# Reading a nanobody interface on a helical repeat protein

The target is a tetratricopeptide repeat protein from Campylobacter, and the sequence shown may be only one domain of it. Repeats of this family stack helices into surfaces that often hold other proteins.

Target sequence: MRKILAVSLLCAARAMFGASADEIYAAAQATKAKGDLAGALGGFEKACEASHADACRRAGLAYDYGMGATQDYAKAAKFYEKSCELSDANGCSNLADVYGAGRGVERSEQKSFELFNKSCEMGSSGGCYGLAGLYESGKGAEKSNEQAAKFYKKSCELGLDLGCEKAK

The binder is a nanobody, a single antibody domain with three variable loops, CDR1 to CDR3, on a framework. Residues are numbered sequentially along each chain.

Starting binder sequence: QVQLQESGGGLVQAGGSLRLSCAASGTTISTYAMGWYRQAPGKQREWVAGISSDGVKYYADFVKGRFTISRDNAKNTVFLQMNSLKPEDTAVYYCNRDFFDGYIRVLPWGKGTQVTVSS

Predicted complex (target, then binder):
Amino acid sequence: MRKILAVSLLCAARAMFGASADEIYAAAQATKAKGDLAGALGGFEKACEASHADACRRAGLAYDYGMGATQDYAKAAKFYEKSCELSDANGCSNLADVYGAGRGVERSEQKSFELFNKSCEMGSSGGCYGLAGLYESGKGAEKSNEQAAKFYKKSCELGLDLGCEKAK
Amino acid sequence: QVQLQESGGGLVQAGGSLRLSCAASGTTISTYAMGWYRQAPGKQREWVAGISSDGVKYYADFVKGRFTISRDNAKNTVFLQMNSLKPEDTAVYYCNRDFFDGYIRVLPWGKGTQVTVSS
């Protein structure tokens, strides 16, 4: 009875604690490092299914640019959306760029602005850079060189060298 | 000012070779993963090849075995050696950061370099 119960609990624990999202992601990164982009994409998709936000963004990038799979903008947008929903600031920034360009979604400067703003508030240097660009061009918000300068500076402070160059 | 300048394109017959160069100025690219992209008229830009900061090379399936990406960090330059060229390789070729390094903000795109492969 105790031995059978202990084995059953170990089997149940193994089933309950299969490879974590972080372990799947690390394996996908190792597969990528060997140059196997198709295998890496499969791993990023699996980690994304397990709610790994960065894996979702990397799967989106793969479809956006055809890395390890045929380019597919609609799939890329869906993966970026999942990454953003999982609180990846850079996923939100990528989704904002997709809406600004109309890649695989209906183009929307308003959604692009909202998503860049969200991404910047979450601490993405790329998000702040994109937000600044929208203020500079007046897309999705009233044009403001003052706001653009503010957010280029924030992008710089968050570590994006391009933001530092624009803030000068 | 950050700038990328692609060069080395031209007109070549099918089966020929070209060597593309991408020189960066205004920033040091040695810590970036870098990539080559191409865009044919009326088509979307697509990824061709990438190289990590430590020299690991990646290739799109359609160019595997024909192209070799490389870098010379002392010259702040990335290269694409293109052999066995096919008419479907005709495109404007661009360099930039490889998106697999985790950044969404690319460097300003250069004008690219035209590769034209005749049958």
């Amino acid at each position: 009875m105790r031995k059978i119960l202990a084995v059953s609990l170990l089997c149940a624990a193994r089933a309950m604690f299969g490879a974590s999202a972080d372990e799947i992601y690390a394996a996908a990164q190792a597969t990528k490092a060997k140059g196997d982009l198709a295998g890496a994409l499969g791993g990023f998709e699996k980690a994304c299914e397990a709610s790994h936000a960065d894996a979702c963004r990397r799967a989106g990038l793969a479809y956006d640019y055809g890395m390890g799979a045929t380019q597919d903008y609609a799939k890329a947008a869906k993966f970026y959306e999942k990454s953003c929903e999982l609180s990846d600031a850079n996923g939100c920034s990528n989704l904002a760029d997709v809406y600004g360009a109309g890649r695989g979604v209906e183009r929307s400067e308003q959604k692009s602005f909202e998503l860049f703003n969200k991404s910047c508030e979450m601490g993405s240097s790329g998000g702040c850079y994109g937000l600044a660009g929208l203020y500079e061009s007046g897309k999705g918000a009233e044009k403001s060189n003052e706001q653009a300068a503010k957010f280029y500076k924030k992008s710089c402070e968050l570590g994006l060298d391009l933001g530092c160059e624009k803030a000068k | 000012q950050v700038q990328l300048q692609e060069s080395g394109g031209g007109l070549v017959q099918a089966g020929g070779s070209l060597r593309l160069s991408c020189a960066a100025s205004g920033t040091t690219i040695s810590t970036y993963a870098m990539g080559w992209y191409r865009q044919a008229p009326g088509k979307q830009r697509e990824w061709v090849a990438g190289i990590s900061s430590d020299g690991v090379k990646y290739y799109a399936d359609f160019v595997k075995g024909r192209f070799t990406i490389s870098r010379d960090n002392a010259k702040n330059t990335v290269f694409l050696q293109m052999n066995s060229l096919k008419p479907e390789d005709t495109a404007v070729y661009y360099c930039n950061r490889d998106f697999f390094d985790g950044y969404i903000r690319v460097l300003p795109w250069g004008k690219g370099t035209q590769v034209t492969v005749s049958s």

The site poses a mixed chemical problem. Target Leu37, Ala62 and Met67 offer a greasy surface, but target Lys32, Arg57 and Arg58 set positive charge beside it, and target Asp97 adds a negative one. In the starting model, binder Phe100 in CDR3 covers the greasy part, Tyr58 in CDR2 lies against Lys32, Gly35 and Leu37, and Arg105 in CDR3 pairs with Asp97. A binder has to satisfy both characters at once.

Each variant below carries several mutations and is compared with the reference, the best design so far, which it replaces only if it is predicted to bind better. Structures and outcomes alike are computed: the changes in binding are predictions, and nobody has measured them here.

1. Q: Tell me plainly whether Phe100Met with Arg105Tyr, both in CDR3, is predicted to help or harm the binder's binding.

A: Harms, by prediction; the starting design stays the reference. Phe100 lies on target Lys32, Leu37, Ala62 and Met67, and its backbone hydrogen-bonds to Lys32 and Arg58. Met100 reaches Phe44 but loses Leu37 and the backbone bond to Lys32. Arg105 has a salt bridge with target Asp97, whereas Tyr105 keeps only Leu160. A likely reason is that tyrosine has no positive charge to offer Asp97.

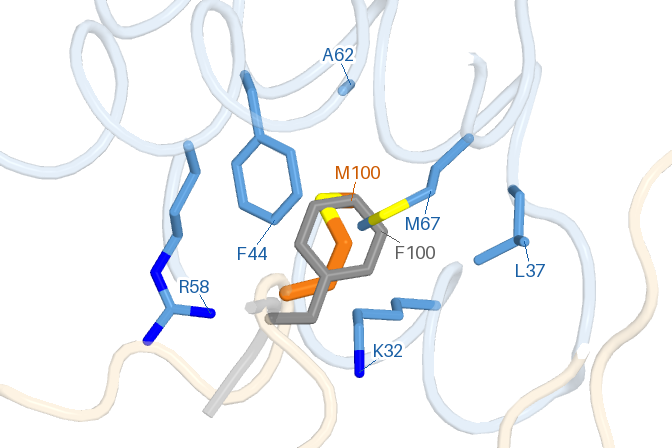
Close-up of Phe100Met, with the old side chain gray, the new one orange, and target residues including Leu37, Phe44 and Met67 blue. In every panel, a dashed line is a polar contact in that particular model; the text follows the consensus of the predictions, so the two can differ.

2. Q: Is the predicted binding of the binder to the target lower or higher after Tyr32His in CDR1 with Gly102Asn and Ile104Val in CDR3?

A: Lower, by prediction, so the reference is unchanged. In the reference, Tyr32 grazes target Asp161, the Gly102 backbone hydrogen-bonds to Arg57, and Ile104 rests on Asn94. The variant's model is too uncertain to show what replaces these contacts. One inference is that Asn102 adds bulk where glycine has no side chain.

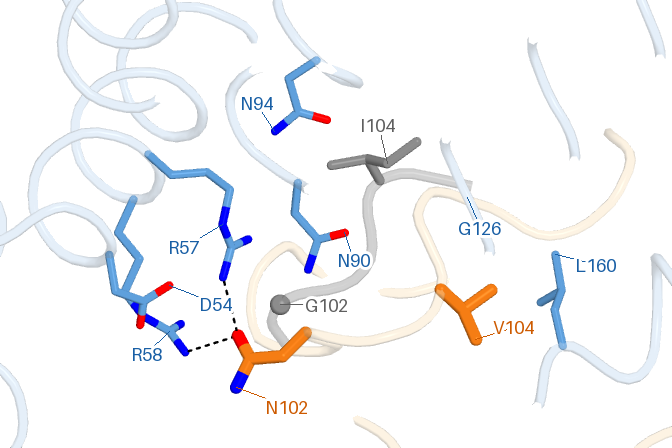
Close-up of Gly102Asn and Ile104Val near target Arg57, Asn90 and Asn94.

3. Q: How would you describe the predicted impact on binding of Asp101Ser with Arg105Gln, both in CDR3?

A: Negative, most likely, and the reference holds. Asp101 only brushes target Arg58, but Arg105 pairs with Asp97 and lies against Gly126, Tyr129 and Leu160. No reliable new contacts can be read for either position. Glutamine is polar but uncharged, so it cannot form the salt bridge with Asp97, which probably contributes.

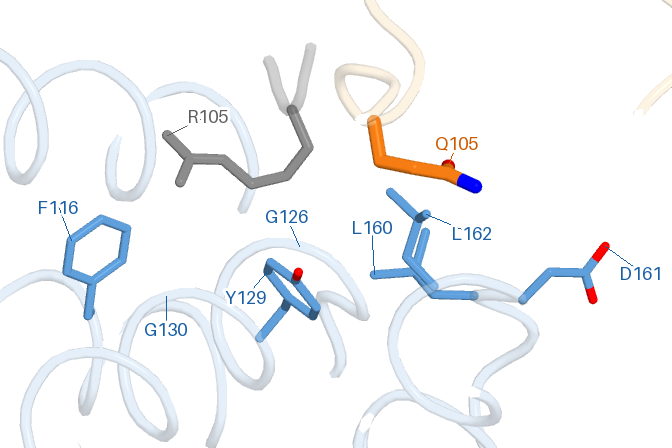
Close-up of Arg105Gln near target Gly126, Tyr129 and Leu160.

4. Q: Tell me plainly whether Tyr58Asp in CDR2 with Phe100Tyr and Gly102Trp in CDR3 is predicted to help or harm binding.

A: Harms, by a large predicted margin; the reference stays. The mutations disturb three anchors: Tyr58 against target Lys32, Gly35 and Leu37; Phe100 on the greasy patch; and the Gly102 backbone bond to Arg57. The new arrangement cannot be modelled with confidence. Asp58 probably costs the broad aromatic surface that covers Leu37, though the three changes cannot be separated.

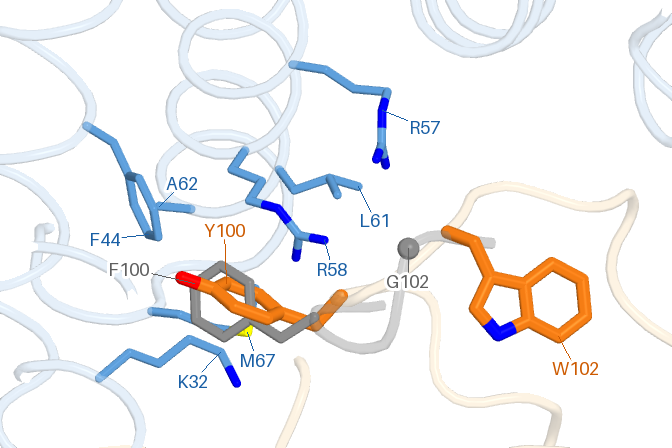
Close-up of Phe100Tyr and Gly102Trp near target Lys32, Arg57, Leu61 and Met67.

5. Q: Is binding predicted to be lower or higher after Gly102Pro with Ile104Thr, both in CDR3?

A: Much lower, by prediction, and the reference is kept. Gly102 sits close to the target, its backbone bonded to Arg57, while Ile104 touches Asn94. The variant gives no dependable picture of either contact. Proline's ring, like any side chain here, may crowd a spot where glycine fits closely.

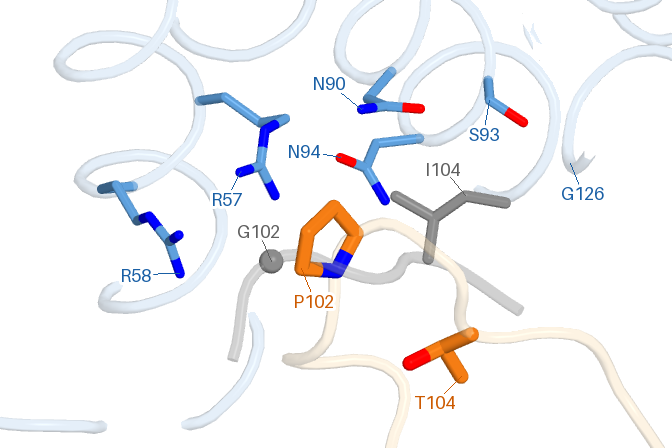
Close-up of Gly102Pro and Ile104Thr near target Arg57, Asn90 and Asn94.

6. Q: How would you describe the predicted impact of Asp98Lys with Gly102Tyr, both in CDR3?

A: Strongly negative, most likely; the reference does not change. Asp98 merely skims target Met67, and Gly102 contributes its backbone bond to Arg57. The variant's own contacts are unresolved. Lys98 swaps a negative charge for a positive one in a loop that already meets Lys32, Arg57 and Arg58, so repulsion is a plausible cause.

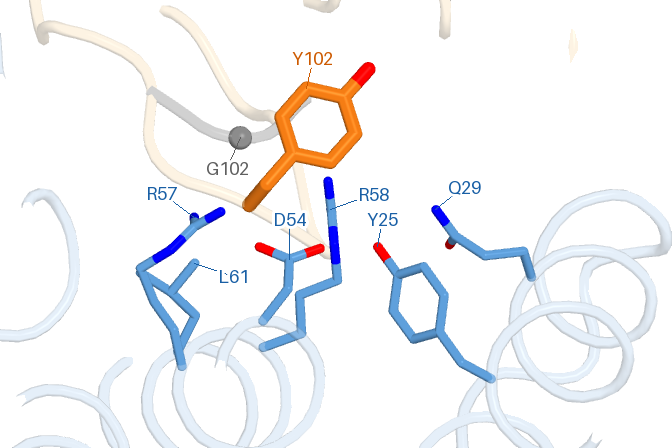
Close-up of Gly102Tyr, laid onto the earlier design's pose, near target Arg57, Arg58 and Leu61.

7. Q: Tell me plainly whether Tyr32Arg in CDR1 with Phe99Leu in CDR3 is predicted to help or harm binding.

A: Harms, by prediction, leaving the reference in place. Leu99 still lies on target Tyr65, as Phe99 does. Arg32 finds no lasting partner, although Tyr32 had only a light touch on Asp161 to lose. Framework residue Gln44 also gives up its hydrogen bond to target Tyr73. These small shifts do not clearly explain the result.

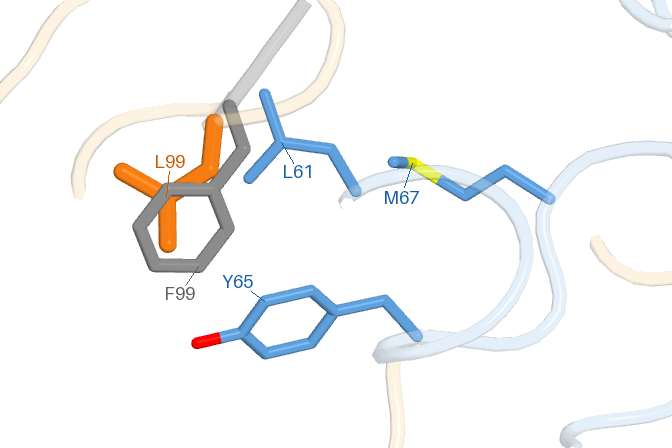
Close-up of Phe99Leu near target Leu61, Tyr65 and Met67.

8. Q: Is binding predicted to be lower or higher after Phe99Leu, Phe100Trp and Ile104Pro, all in CDR3?

A: Higher, by prediction, and this variant becomes the reference. Leu99 touches target Leu61 as well as Tyr65. Trp100 keeps the backbone bonds to Lys32 and Arg58, extends its contact to Ala40, Leu41, Phe44, Arg58 and Leu61, and adds a side-chain hydrogen bond to the backbone of Arg58. Pro104 trades the Asn94 contact for light touches nearby. The larger aromatic surface of tryptophan is the likeliest contributor, but the trio is not separated.

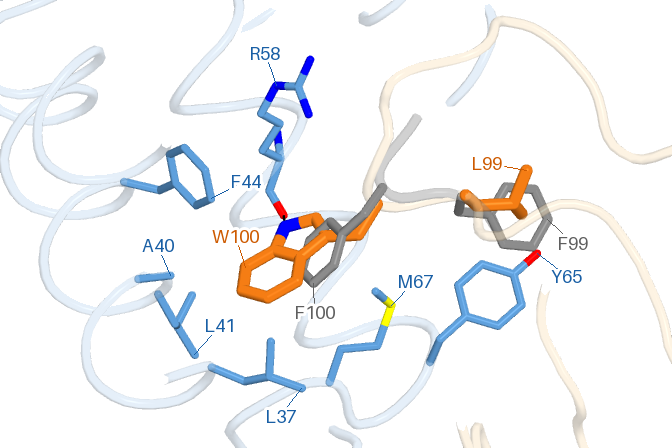
Close-up of Phe100Trp and Phe99Leu near target Leu41, Phe44, Arg58 and Tyr65.

9. Q: How would you describe the predicted impact of Tyr58Asp in CDR2 with Asp98Arg in CDR3?

A: Strongly negative, most likely; the reference remains the variant with Leu99, Trp100 and Pro104. There, Tyr58 covers target Lys32, Ala33, Gly35 and Leu37, while Asp98 barely meets Met67. The new contacts are too uncertain to interpret. Asp58 could in principle attract Lys32, yet it lacks the aromatic surface to cover Leu37, a probable cost.

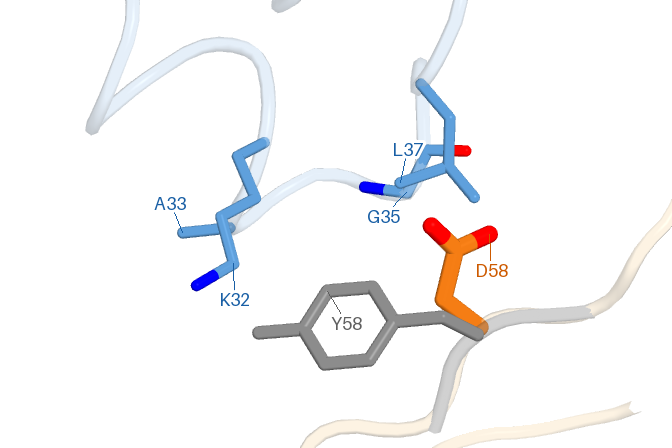
Close-up of Tyr58Asp, laid onto the earlier design's pose, near target Lys32, Ala33, Gly35 and Leu37.

10. Q: Tell me plainly whether Tyr58Arg and Tyr59Asp in CDR2 with Tyr103His in CDR3 is predicted to help or harm binding.

A: Harms, and severely, by prediction; the reference stands. Tyr58 is the main contact of the three, since Tyr59 just meets target Leu37 and Tyr103 lightly touches Arg57 and Leu160. The model does not settle where the replacements go. Arg58 loses the aromatic ring and places positive charge near target Lys32, which may explain part of the loss.

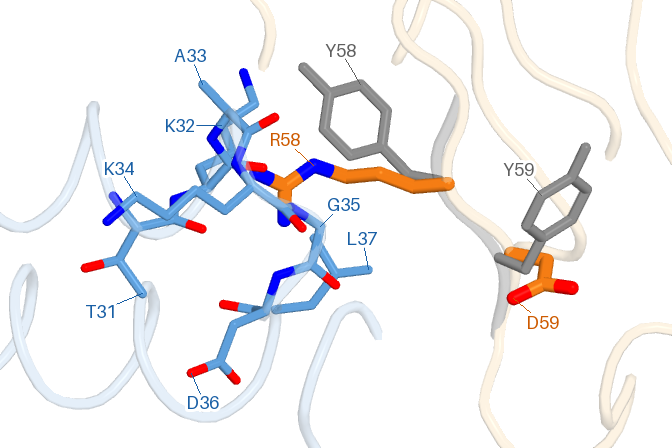
Close-up of Tyr58Arg and Tyr59Asp, laid onto the earlier design's pose, near target Lys32, Gly35 and Leu37.

11. Q: Is binding predicted to be lower or higher after Thr27His in CDR1 with Pro104Ala and Arg105Ser in CDR3?

A: Lower, by prediction, so the reference is retained. None of the three new residues holds a stable contact. Binder Asp98 gains a salt bridge with target Lys32, and Gln1 and Gln44 gain contacts with Glu165 and Arg103, but Trp100 loses its backbone bond to Lys32. Small, uncharged Ser105 cannot replace the salt bridge to Asp97, a reasonable explanation for some of the deficit.

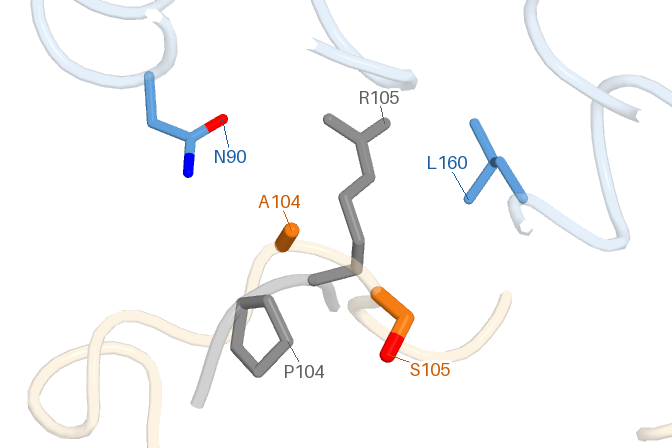
Close-up of Arg105Ser and Pro104Ala, with the old binder laid onto the new pose, near target Asn90 and Leu160.

12. Q: How would you describe the predicted impact of Tyr58Lys in CDR2 with Pro104Ile in CDR3?

A: Strongly negative, most likely, with no change of reference. Tyr58 lies along target Lys32, Ala33, Gly35 and Leu37; Pro104 has only faint contact with Asn90, Ser125, Gly126 and Leu160. The variant's contacts cannot be trusted. Lys58 probably suits the site poorly, being a positive chain beside target Lys32 in place of an aromatic ring.

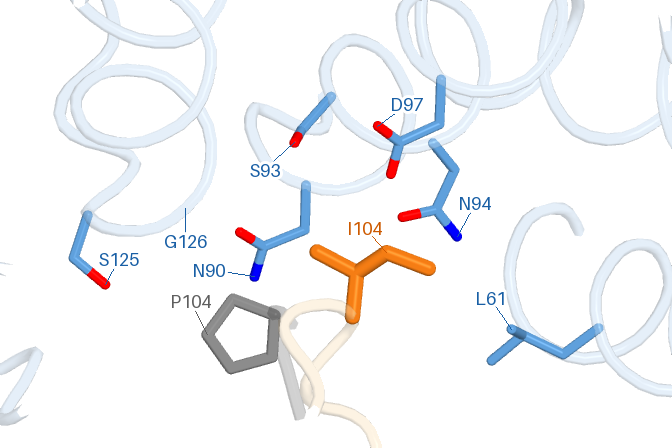
Close-up of Pro104Ile near target Asn90, Asn94, Asp97 and Gly126.

13. Q: Tell me plainly whether Tyr59Ser in CDR2 with Gly102Tyr and Tyr103Leu in CDR3 is predicted to help or harm binding.

A: Harms, by prediction; the reference is untouched. Leu103 settles on target Arg57 and Asn90, and binder Asp101 gains a salt bridge with Lys32. Against that, the position 102 backbone bond to Arg57 and the Trp100 backbone bond to Lys32 both disappear. The bulk of Tyr102 in glycine's place may be what shifts the loop.

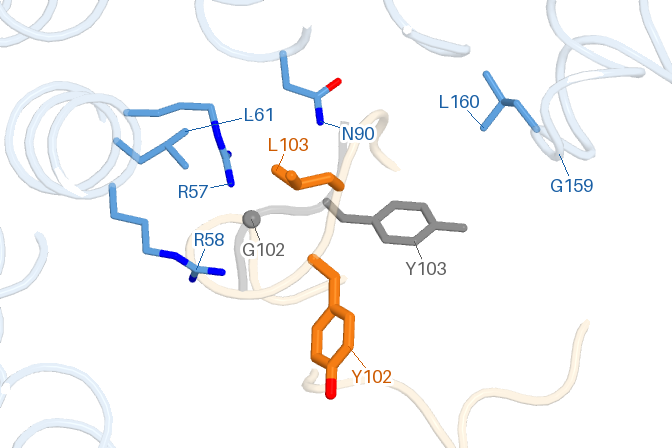
Close-up of Tyr103Leu and Gly102Tyr near target Arg57, Asn90 and Leu160.

14. Q: Is binding predicted to be lower or higher after Tyr59Arg in CDR2 with Leu99Arg and Tyr103His in CDR3?

A: Neither; it is predicted to be essentially the same, and the reference is kept. Arg99 stays against target Leu61 and Tyr65 and adds a hydrogen bond to Tyr65. His103 touches Arg57 and Leu160 as lightly as Tyr103 does, while Arg59 finds no steady partner and Tyr58 loses Lys32. The gain and the losses may roughly cancel.

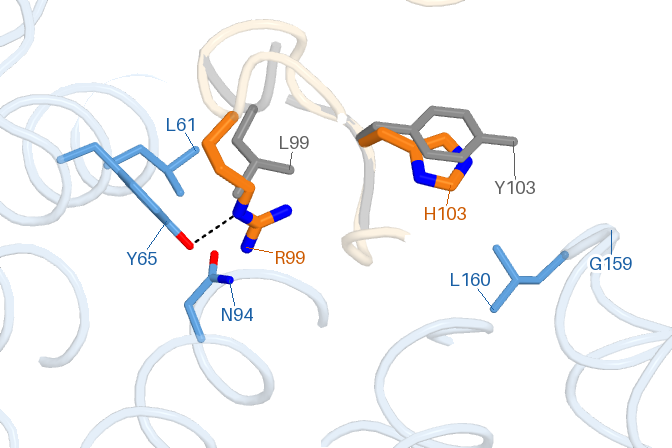
Close-up of Leu99Arg and Tyr103His near target Leu61, Tyr65 and Leu160.

15. Q: How would you describe the predicted impact of Tyr59Ser in CDR2 with Leu99Glu and Leu107Ile in CDR3?

A: Strongly negative, most likely, and the reference survives. Glu99 hydrogen-bonds to target Tyr65 but loses Leu61. Ile107 has a weaker hold on Leu162 than Leu107, although neighbouring Val106 moves onto that residue. Trp100 loses its backbone bond to Lys32, and Arg105 its contact with Gly126. Glutamate's short, charged side chain probably suits greasy Leu61 badly.

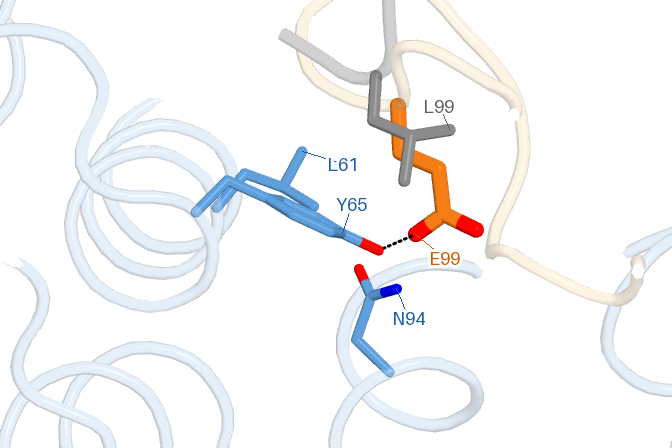
Close-up of Leu99Glu near target Leu61, Tyr65 and Asn94.

16. Q: Tell me plainly whether Asp54Ser in CDR2 with Val106Pro in CDR3 is predicted to help or harm binding.

A: Helps, by prediction, and this variant becomes the new reference. Neither Asp54 nor Ser54 holds a steady contact with the target, and Pro106 touches Leu162 as lightly as Val106 does. Tyr58 even loses its contact with Lys32. The contacts therefore do not explain the gain, and neither mutation can be credited alone.

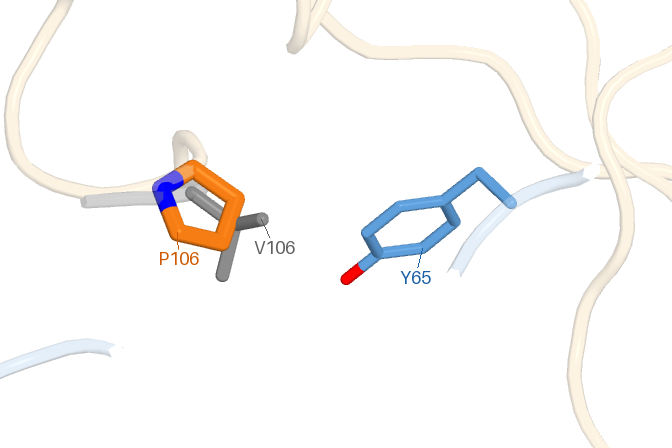
Close-up of Val106Pro near target Tyr65.

The last reference is the best design overall. It carries Asp54Ser, Phe99Leu, Phe100Trp, Ile104Pro and Val106Pro, and is predicted to bind far better than the starting design, with moderate confidence in its modelled interface.

Final binder sequence: QVQLQESGGGLVQAGGSLRLSCAASGTTISTYAMGWYRQAPGKQREWVAGISSSGVKYYADFVKGRFTISRDNAKNTVFLQMNSLKPEDTAVYYCNRDLWDGYPRPLPWGKGTQVTVSS

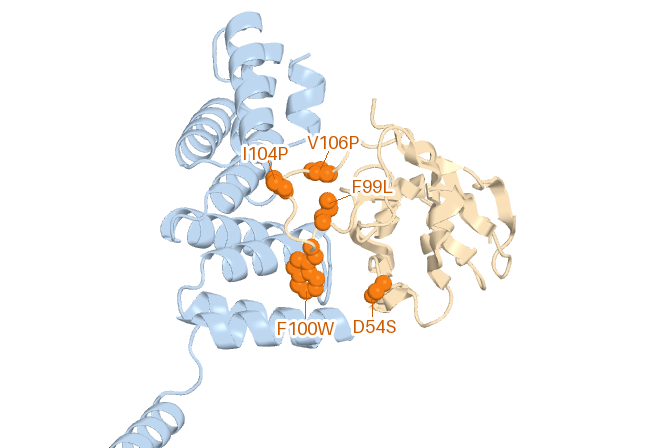
The whole final complex, with the target pale blue, the binder pale orange, and side chains that differ from the start shown as orange spheres.

What does this target want from a binder? Because every variant combines mutations, these lessons are what the predictions favor, not isolated effects. At position 100, they favor a large aromatic side chain, tryptophan above all, to fill the greasy patch around target Leu37, Leu41, Phe44 and Met67; methionine and tyrosine appear only in losing sets. At 58, they favor keeping tyrosine over Leu37, since aspartate, arginine and lysine all fall in sets with large losses. At 102, they favor glycine, whose backbone meets Arg57; every replacement sits in a losing set. At 105, they favor arginine, for its salt bridge with Asp97, over tyrosine, glutamine or serine.

Position 99 is more forgiving: leucine belongs to the best design and arginine to a neutral set, but glutamate is best avoided beside Leu61 and Tyr65. At 98, lysine and arginine look risky near the target's positive residues. The prolines at 104 and 106 come with gains, though their contacts are too slight to say why.